The binder covers a surface of strands and loops on its target, a lipoyl-binding domain-containing protein from Planctomycetota. Small nonpolar side chains and exposed backbone lie there among acidic and basic residues. Every structure and outcome here is computed, so effects on binding are plausible estimates rather than measurements.

Target sequence: MIKEIKMPDVGTTVESVILIKWLKKEGEQVKRGESICEVQTDKANVEIESIASGVLLKQIVAEDSEISVGTIIAYIGEPGESIPK

Starting binder, a helical miniprotein of 93 residues: NRLVRRLNRFFRSRLYRRIKRLLREFKREGLRLPRRFLRRFKRLKRELRRVKDYFEALVDGVPPEREIEDLLDRIMYLYQEVKIRIKILRDNQ

Folding the sequences together gives this model.
């Protein structure tokens, strides 16, 4: 089953949360609680952890892109599982 | 029982140990957090208690009302938001 990873509420002004860097590649196995990307907030740089275990099927957001709270940033699932459009 | 094994793995996991550590850290430092994050911390504790109650019910043979993965997903969501907020507080001191 596909799991959506959404940008969590980081408790800062949400005008500028920038995805700095992916820490996991598409096709890589991730465990619940592993960091998958690093984001820049107006207060600090923080790592976002996967809520699910599985394969990182798709990185939705490009590095250096601005994102808002609640935006889907990745899909986690089983190897070869179809990604929703 | 596979659900009992699943919950035993969770309670022995590195993730569960990190959540417990966060709860202890919050106890020491959490009074400076904004009220909404205090509510999230309380909700996190409540959801962890619900997982423990779920586990106890399974051991006692009581059928669970909800799927365990939904509970764990909510716990992870709450944990991450509280953890990030505490990190921001620390980094700005």
């Amino acid at each position: 089953m596909i799991k959506e990873i959404k940008m969590p509420d980081v408790g800062t002004t949400v005008e500028s949360v920038i995805l700095i860097k992916w820490l996991k590649k598409e096709g890589e196995q991730v465990k619940r609680g592993e960091s998958i990307c690093e984001v820049q907030t107006d207060k600090a740089n923080v790592e976002i952890e996967s809520i699910a275990s599985g394969v990182l099927l798709k990185q939705i957001v490009a590095e250096d892109s601005e994102i808002s709270v609640g935006t889907i940033i990745a899909y986690i699932g089983e190897p070869g599982e179809s990604i929703p459009k | 029982n596979r659900l009992v094994r699943r919950l035993n793995r969770f309670f022995r996991s590195r993730l569960y140990r990190r959540i417990k550590r966060l709860l202890r850290e919050f106890k020491r430092e959490g009074l400076r957090l904004p009220r909404r994050f205090l509510r999230r911390f309380k909700r996190l504790k409540r959801e962890l208690r619900r997982v423990k109650d779920y586990f106890e019910a399974l051991v006692d043979g009581v059928p669970p009302e909800r799927e365990i993965e939904d509970l764990l997903d909510r716990i992870m969501y709450l944990y991450q938001e509280v953890k990030i907020r505490i990190k921001i507080l620390r980094d700005n001191q």

The binder's fourth helix supplies most of the starting interface. Its M76 rests against target I51, its I84 against V10 and V46, and its Q80 hydrogen-bonds to the backbone of E49. Binder D73 pairs with target K3 and R32, and binder K83 with target E49. Each candidate makes a few swaps in the working design, meaning the best binder so far, and is compared with it.

Q: Would R6→E, K45→R and R90→E help or hurt the interaction with the target?

A: They are predicted to help greatly, and all are kept. In helix 1, binder R6 sits near the like charge of target R32, whereas E6 makes no lasting contact. Positions 45 and 90 have none before or after. Binder E56 replaces E69 as a partner of target R32, while binder F26 and L31 meet target G11 and K43. Relief of repulsion is a plausible cause, though no swap is tested alone.

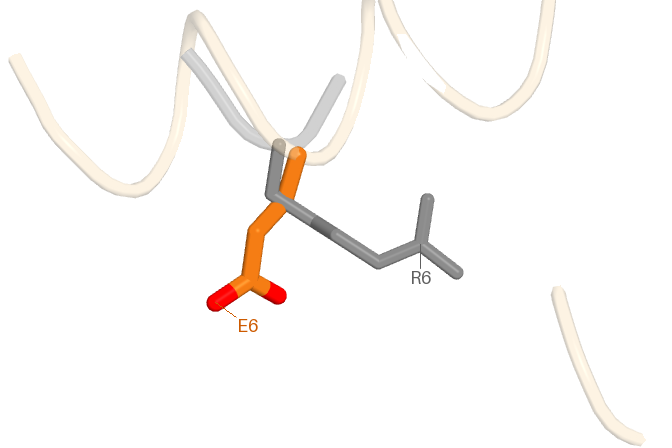
R6→E, with the old binder laid onto the new pose, the old side chain gray and the new orange; target residues, blue in close-ups, are too distant to appear. Here and below, any dashes link polar atoms that lie close in one sampled model; the text goes by what most predictions agree on, which may be fewer bonds.

Q: Is the candidate with R24→K, K27→R and R85→P better, worse or tied?

A: Worse, by prediction. In helix 4, binder R85 holds target D9 by a salt bridge and a backbone hydrogen bond, while P85 only leans on target V10 and G11. Proline also disrupts helices, making it a likelier cause than the conservative helix 2 swaps, whose new side chains make no stable contact.

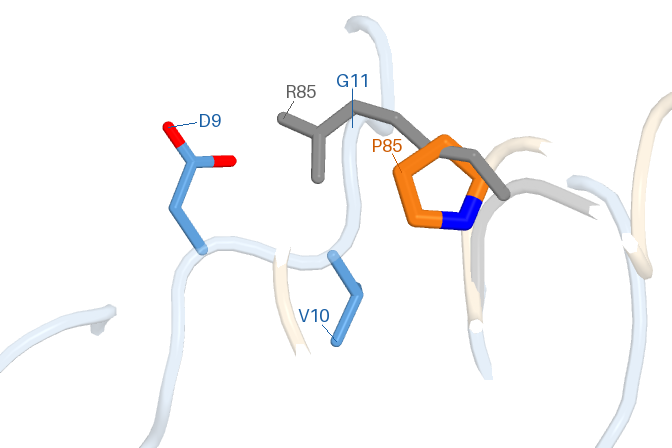
R85→P beside target D9, V10 and G11.

Q: With E47→K and R66→E, is binding better than, worse than or the same as in the working design?

A: It is modelled as far worse. Neither position, in helices 3 and 4, steadily touches the target before or after. Elsewhere, binder F26 leaves target G11, E56 loses its bridge to target R32, and R85 loses its hydrogen bond to target D9. The charge reversals may shift the pose, but direct contacts do not explain how.

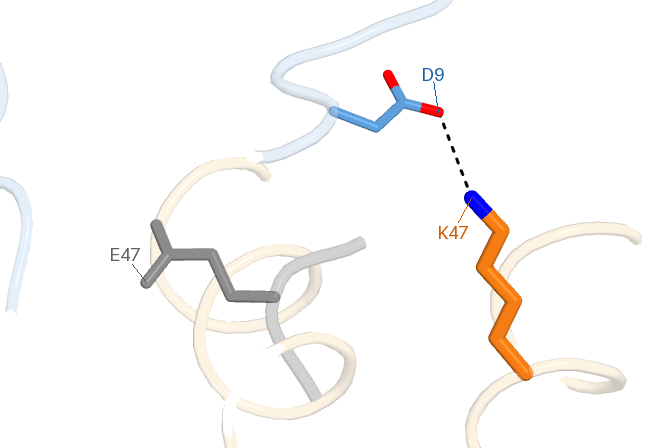
E47→K with target D9, the old binder laid onto the new pose.

Q: Hypothetically, would F11→Y, R24→K and R45→K make this a worse binder or a better one?

A: A much worse one, according to the prediction. These positions in the first three helices lack steady target contacts in either form, so the cause is unclear. Binder F26, L31 and E56 lose the contacts gained in the first candidate. Since position 45 changes both times, R45 may support that arrangement indirectly, but its effect is not isolated.

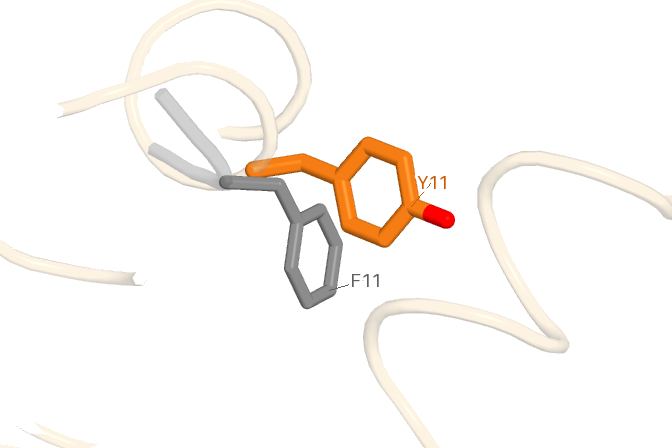
F11→Y, the old binder laid onto the new pose, with no target residue near enough to draw.

Q: What do D73→N, R85→N and I88→D do to binding?

A: They severely impair predicted binding, and the binder can no longer be placed reliably. In the working design, these helix 4 residues pair with target K3, pair with target D9 and lie against target K43, respectively. Neutralizing salt-bridge partners while making a nonpolar contact acidic probably removes too much at once.

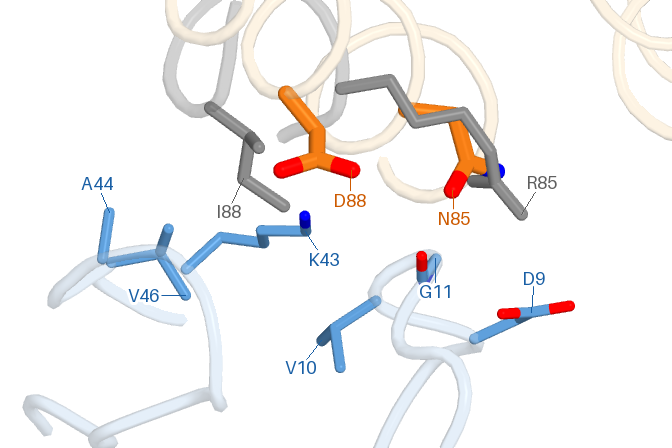
R85→N and I88→D among target D9, V10, G11, K43, A44 and V46.

Q: Do E81→R, K83→M and K87→E strengthen or weaken the complex?

A: They are expected to weaken it sharply, leaving the pose uncertain. Beforehand, along helix 4, E81 contacts target D9, K83 bridges to target E49 and K87 rests on target V46. Methionine cannot keep that bridge, and glutamate offers less nonpolar surface than lysine. Either could contribute.

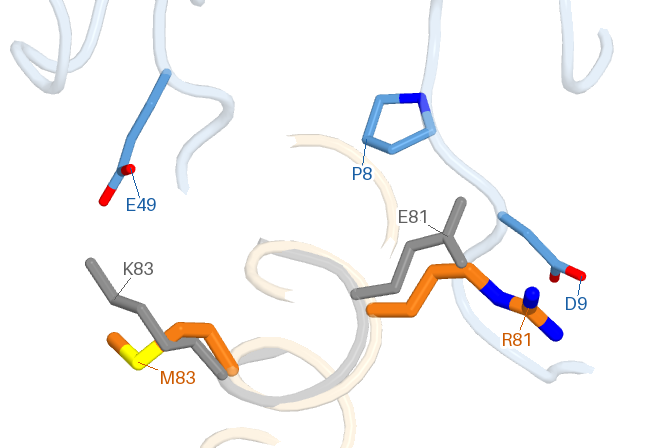
E81→R and K83→M near target P8, D9 and E49, the candidate laid onto the earlier pose.

Q: Would L72→R, D73→S and E81→R help or hurt?

A: Neither, really: predicted binding is about the same, and the working design stays. In helix 4, R81 gains a salt bridge to target D9, but S73 gives up the one to target K3. Binder R72 reaches the backbone of target I51 while bringing positive charge near target R32. Gains and losses may cancel. E81→R is tolerated here, which suggests it does not alone explain the previous result.

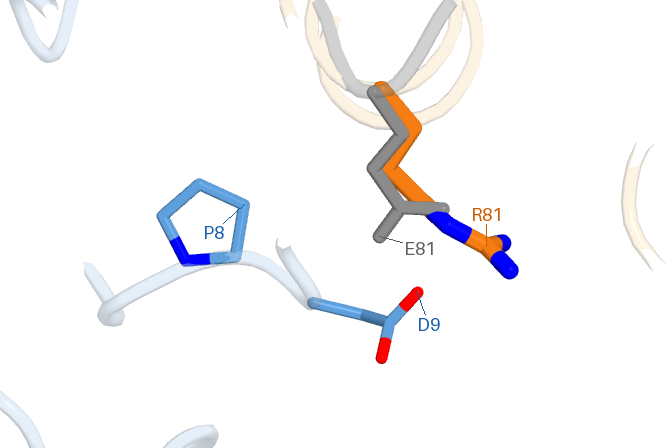
E81→R beside target P8 and D9.

Q: Which tag fits the candidate with K27→R and E65→D: better, worse or tie?

A: Better, as computed, and both swaps carry forward. In helix 2, K27 only grazes target D9 and G11, whereas R27 forms a salt bridge with D9 and a hydrogen bond to the backbone of target T12. Binder loop residue 65 has no steady contact, so arginine's broad hydrogen-bonding tip is the likelier cause. The same swap makes no such contacts alongside R85→P, so context seems to matter.

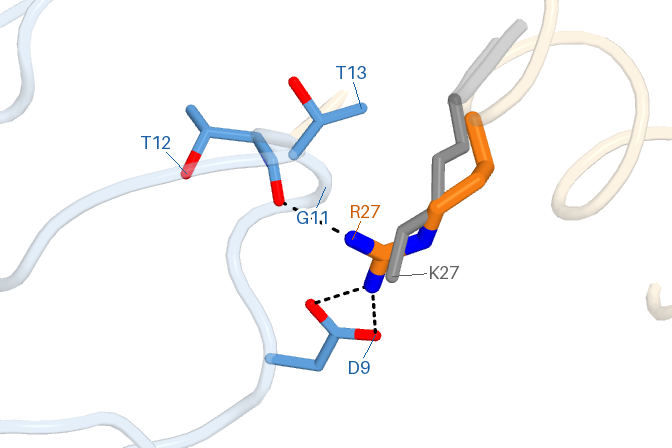
K27→R with target D9, G11, T12 and T13.

Q: Is the candidate with R14→P, F37→L and L72→F better than, worse than or the same as the working design?

A: It is predicted to bind better and becomes the working design. In helix 4, L72 merely brushes target R32, while F72 settles against it. An aromatic face suits arginine's flat, charged end, which may explain the gain. Binder positions 14 and 37 show no lasting contact, though indirect effects remain possible.

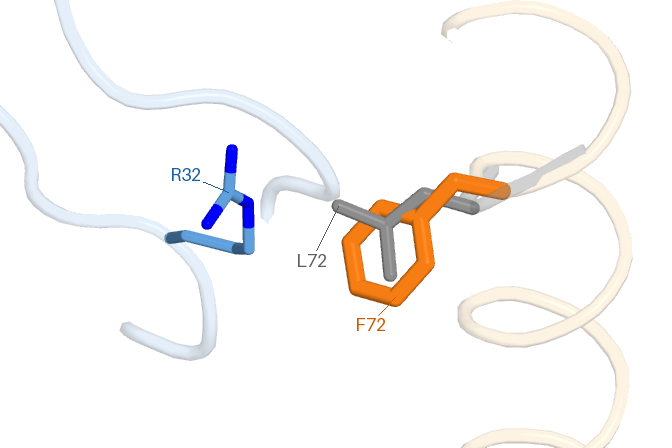
L72→F beside target R32.

Q: Would L31→P and I88→N make the binder worse or better at holding its target?

A: Far worse, in the model. Binder L31, in a loop, and I88, in helix 4, both lie against target K43, presumably along its hydrocarbon stem. P31 loses that contact, and N88 instead hydrogen-bonds to the backbone of target V10. Binder I84 and K87 also leave target P8 and V46. The new bond apparently cannot repay the lost packing.

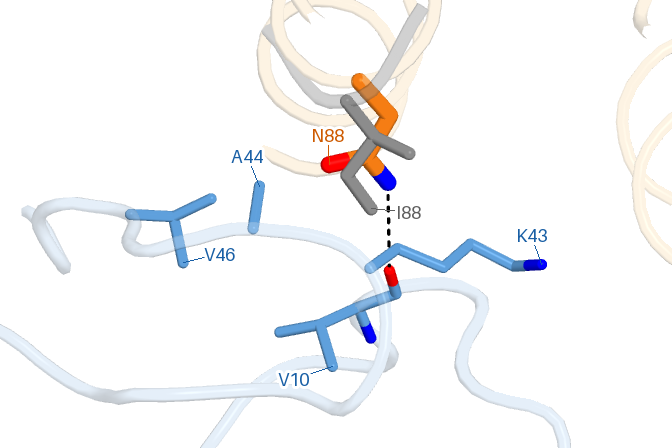
I88→N among target V10, K43, A44 and V46.

Q: How do Q80→E, D91→E and N92→H affect binding?

A: They impair computed binding. In helix 4, E80 keeps glutamine's contacts with target P8 and E49 but puts a negative charge beside E49, a likely penalty. Near the helix end, E91 still touches target A44, while H92 rests on target K43 without the backbone hydrogen bond of N92, another possible cost.

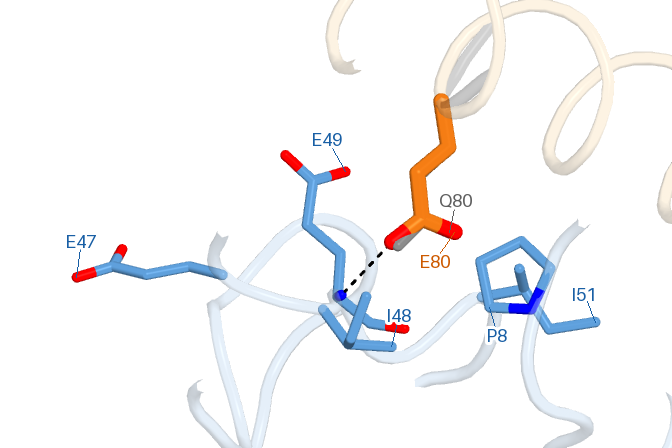
Q80→E with target P8, E47, I48, E49 and I51.

Q: Do L22→A, R66→E and R74→E strengthen or weaken the complex?

A: They are predicted to do neither, and are not kept. Binder R66 only skims target M1, and E66 has no steady contact. Nor do positions 22, in helix 2, and 74, in helix 4. This hints that E47→K drives the earlier loss involving R66→E, although the backgrounds differ.

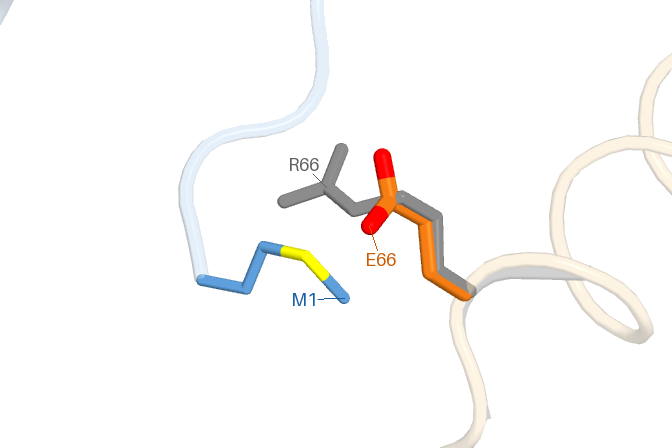
R66→E near target M1.

Q: Would Q80→L and N92→Q help or hurt the interaction?

A: Hurt, by prediction. In helix 4, L80 still fits against target P8 and E49, but its side chain cannot hydrogen-bond to the E49 backbone. The longer Q92 loses the bond to the backbone of target K43. These polar links seem to matter, though their shares cannot be separated.

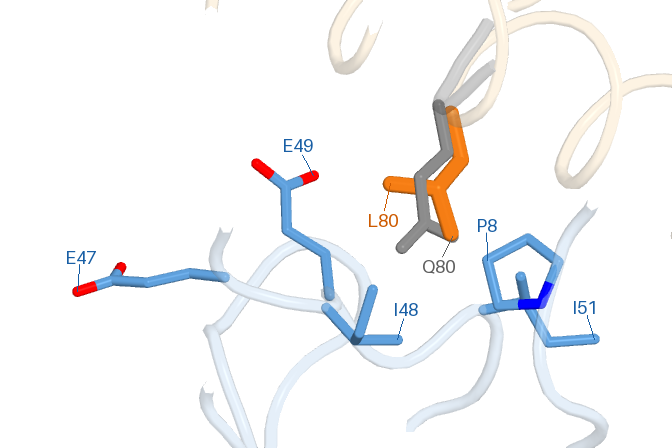
Q80→L with target P8, E47, I48, E49 and I51.

Q: Better, worse or tie for the candidate with D73→I and K87→H?

A: Worse, as modelled. In helix 4, I73 keeps contact with target I51 but cannot pair with target K3. Binder H87 stays on target V46 and adds a hydrogen bond to the backbone of N45. The missing salt bridge is a reasonable suspect, though packing also shifts elsewhere.

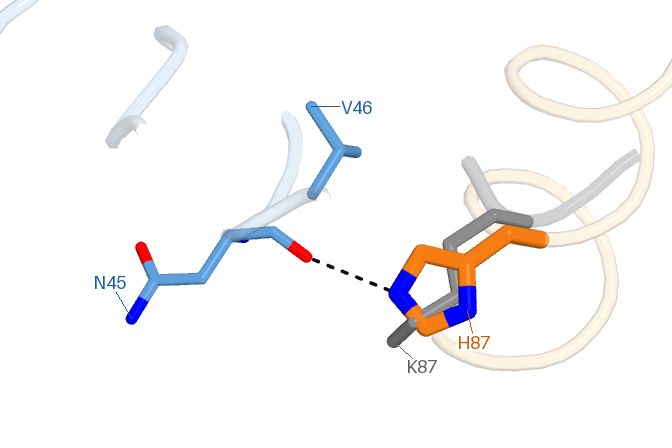
K87→H beside target N45 and V46.

Q: Do F72→Q, R85→Y and I88→R leave binding better, worse or the same?

A: Far worse, in the prediction, with no dependable pose. These helix 4 swaps remove the ring on target R32, the positive partner of target D9 and the nonpolar contact with target K43. Binder R88 might also repel K43, but without a pose this remains conjecture.

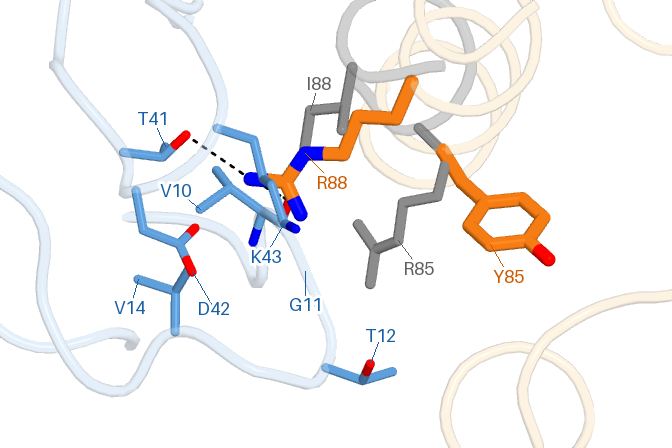
I88→R and R85→Y near target V10, G11, T12, D42 and K43.

Q: Suppose E81→A and D91→M are made: does the binder get worse or better?

A: It is expected to bind worse. In helix 4, A81 removes a like charge near target D9 but also loses the packing there, while M91 retains contact with target A44. Binder L31 and I84 slip off target K43 and P8. Removing a repulsion may not pay when packing goes with it.

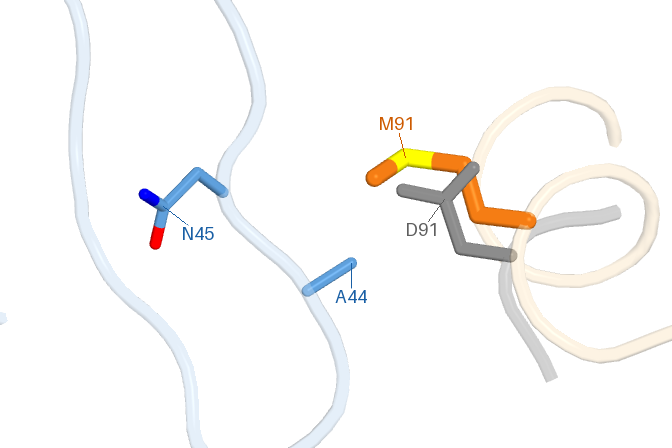
D91→M beside target A44 and N45.

Q: What effect do F26→M, L31→A and E56→D have on binding?

A: They greatly impair predicted binding. Binder M26, in helix 2, loses the contact that phenylalanine makes with target G11, and the small loop residue A31 no longer holds target K43. In helix 3, D56 keeps the salt bridge to target R32 but not the packing. Bulk and reach probably matter at these supporting positions.

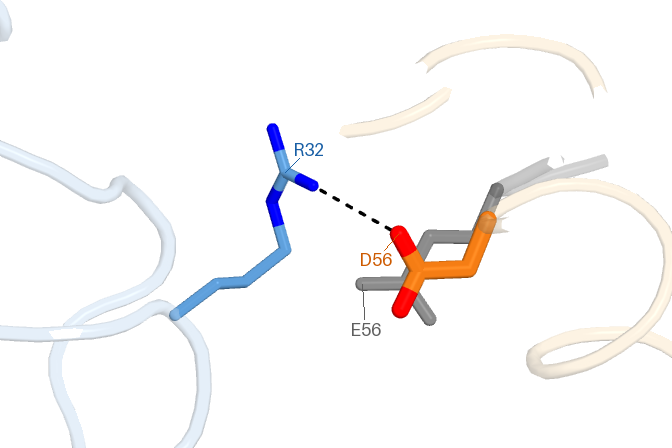
E56→D beside target R32.

The best design overall carries R6→E, R14→P, K27→R, F37→L, K45→R, E65→D, L72→F and R90→E. It is predicted to bind far better than the start, with a confidently modelled interface.

Final sequence: NRLVRELNRFFRSPLYRRIKRLLREFRREGLRLPRRLLRRFKRLRRELRRVKDYFEALVDGVPPDREIEDLFDRIMYLYQEVKIRIKILEDNQ

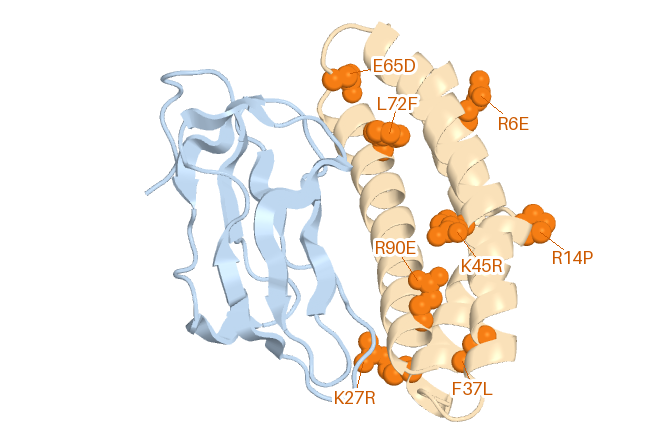
The whole final complex, with the target pale blue, the binder pale orange and side chains that differ from the start as orange spheres.

The predictions favor a binder whose fourth helix carries the interface with mixed chemistry. Nonpolar M76, I84 and I88 cover target I51, P8, V10 and K43. Acidic E69 and D73 meet target K3, while basic K83 and R85 meet target E49 and D9. The amides of Q80 and N92 bond to the target's backbone.

Around that helix, the favored design has an aromatic F26 on target G11, an arginine at 27 reaching target D9 and T12, and a bulky aliphatic L31 on target K43. It surrounds target R32 with acidic E56 and D60 and the ring of F72.

Because swaps come in groups, advice on any single position is an inference. Still, the predictions disfavor positive charge at binder position 6, an acid or a purely nonpolar residue at 80, and replacing the arginine at 85. They also argue against polar residues at 88 and smaller ones at 26 or 31. Even swaps away from the interface deserve care, since some come with large losses in predicted binding.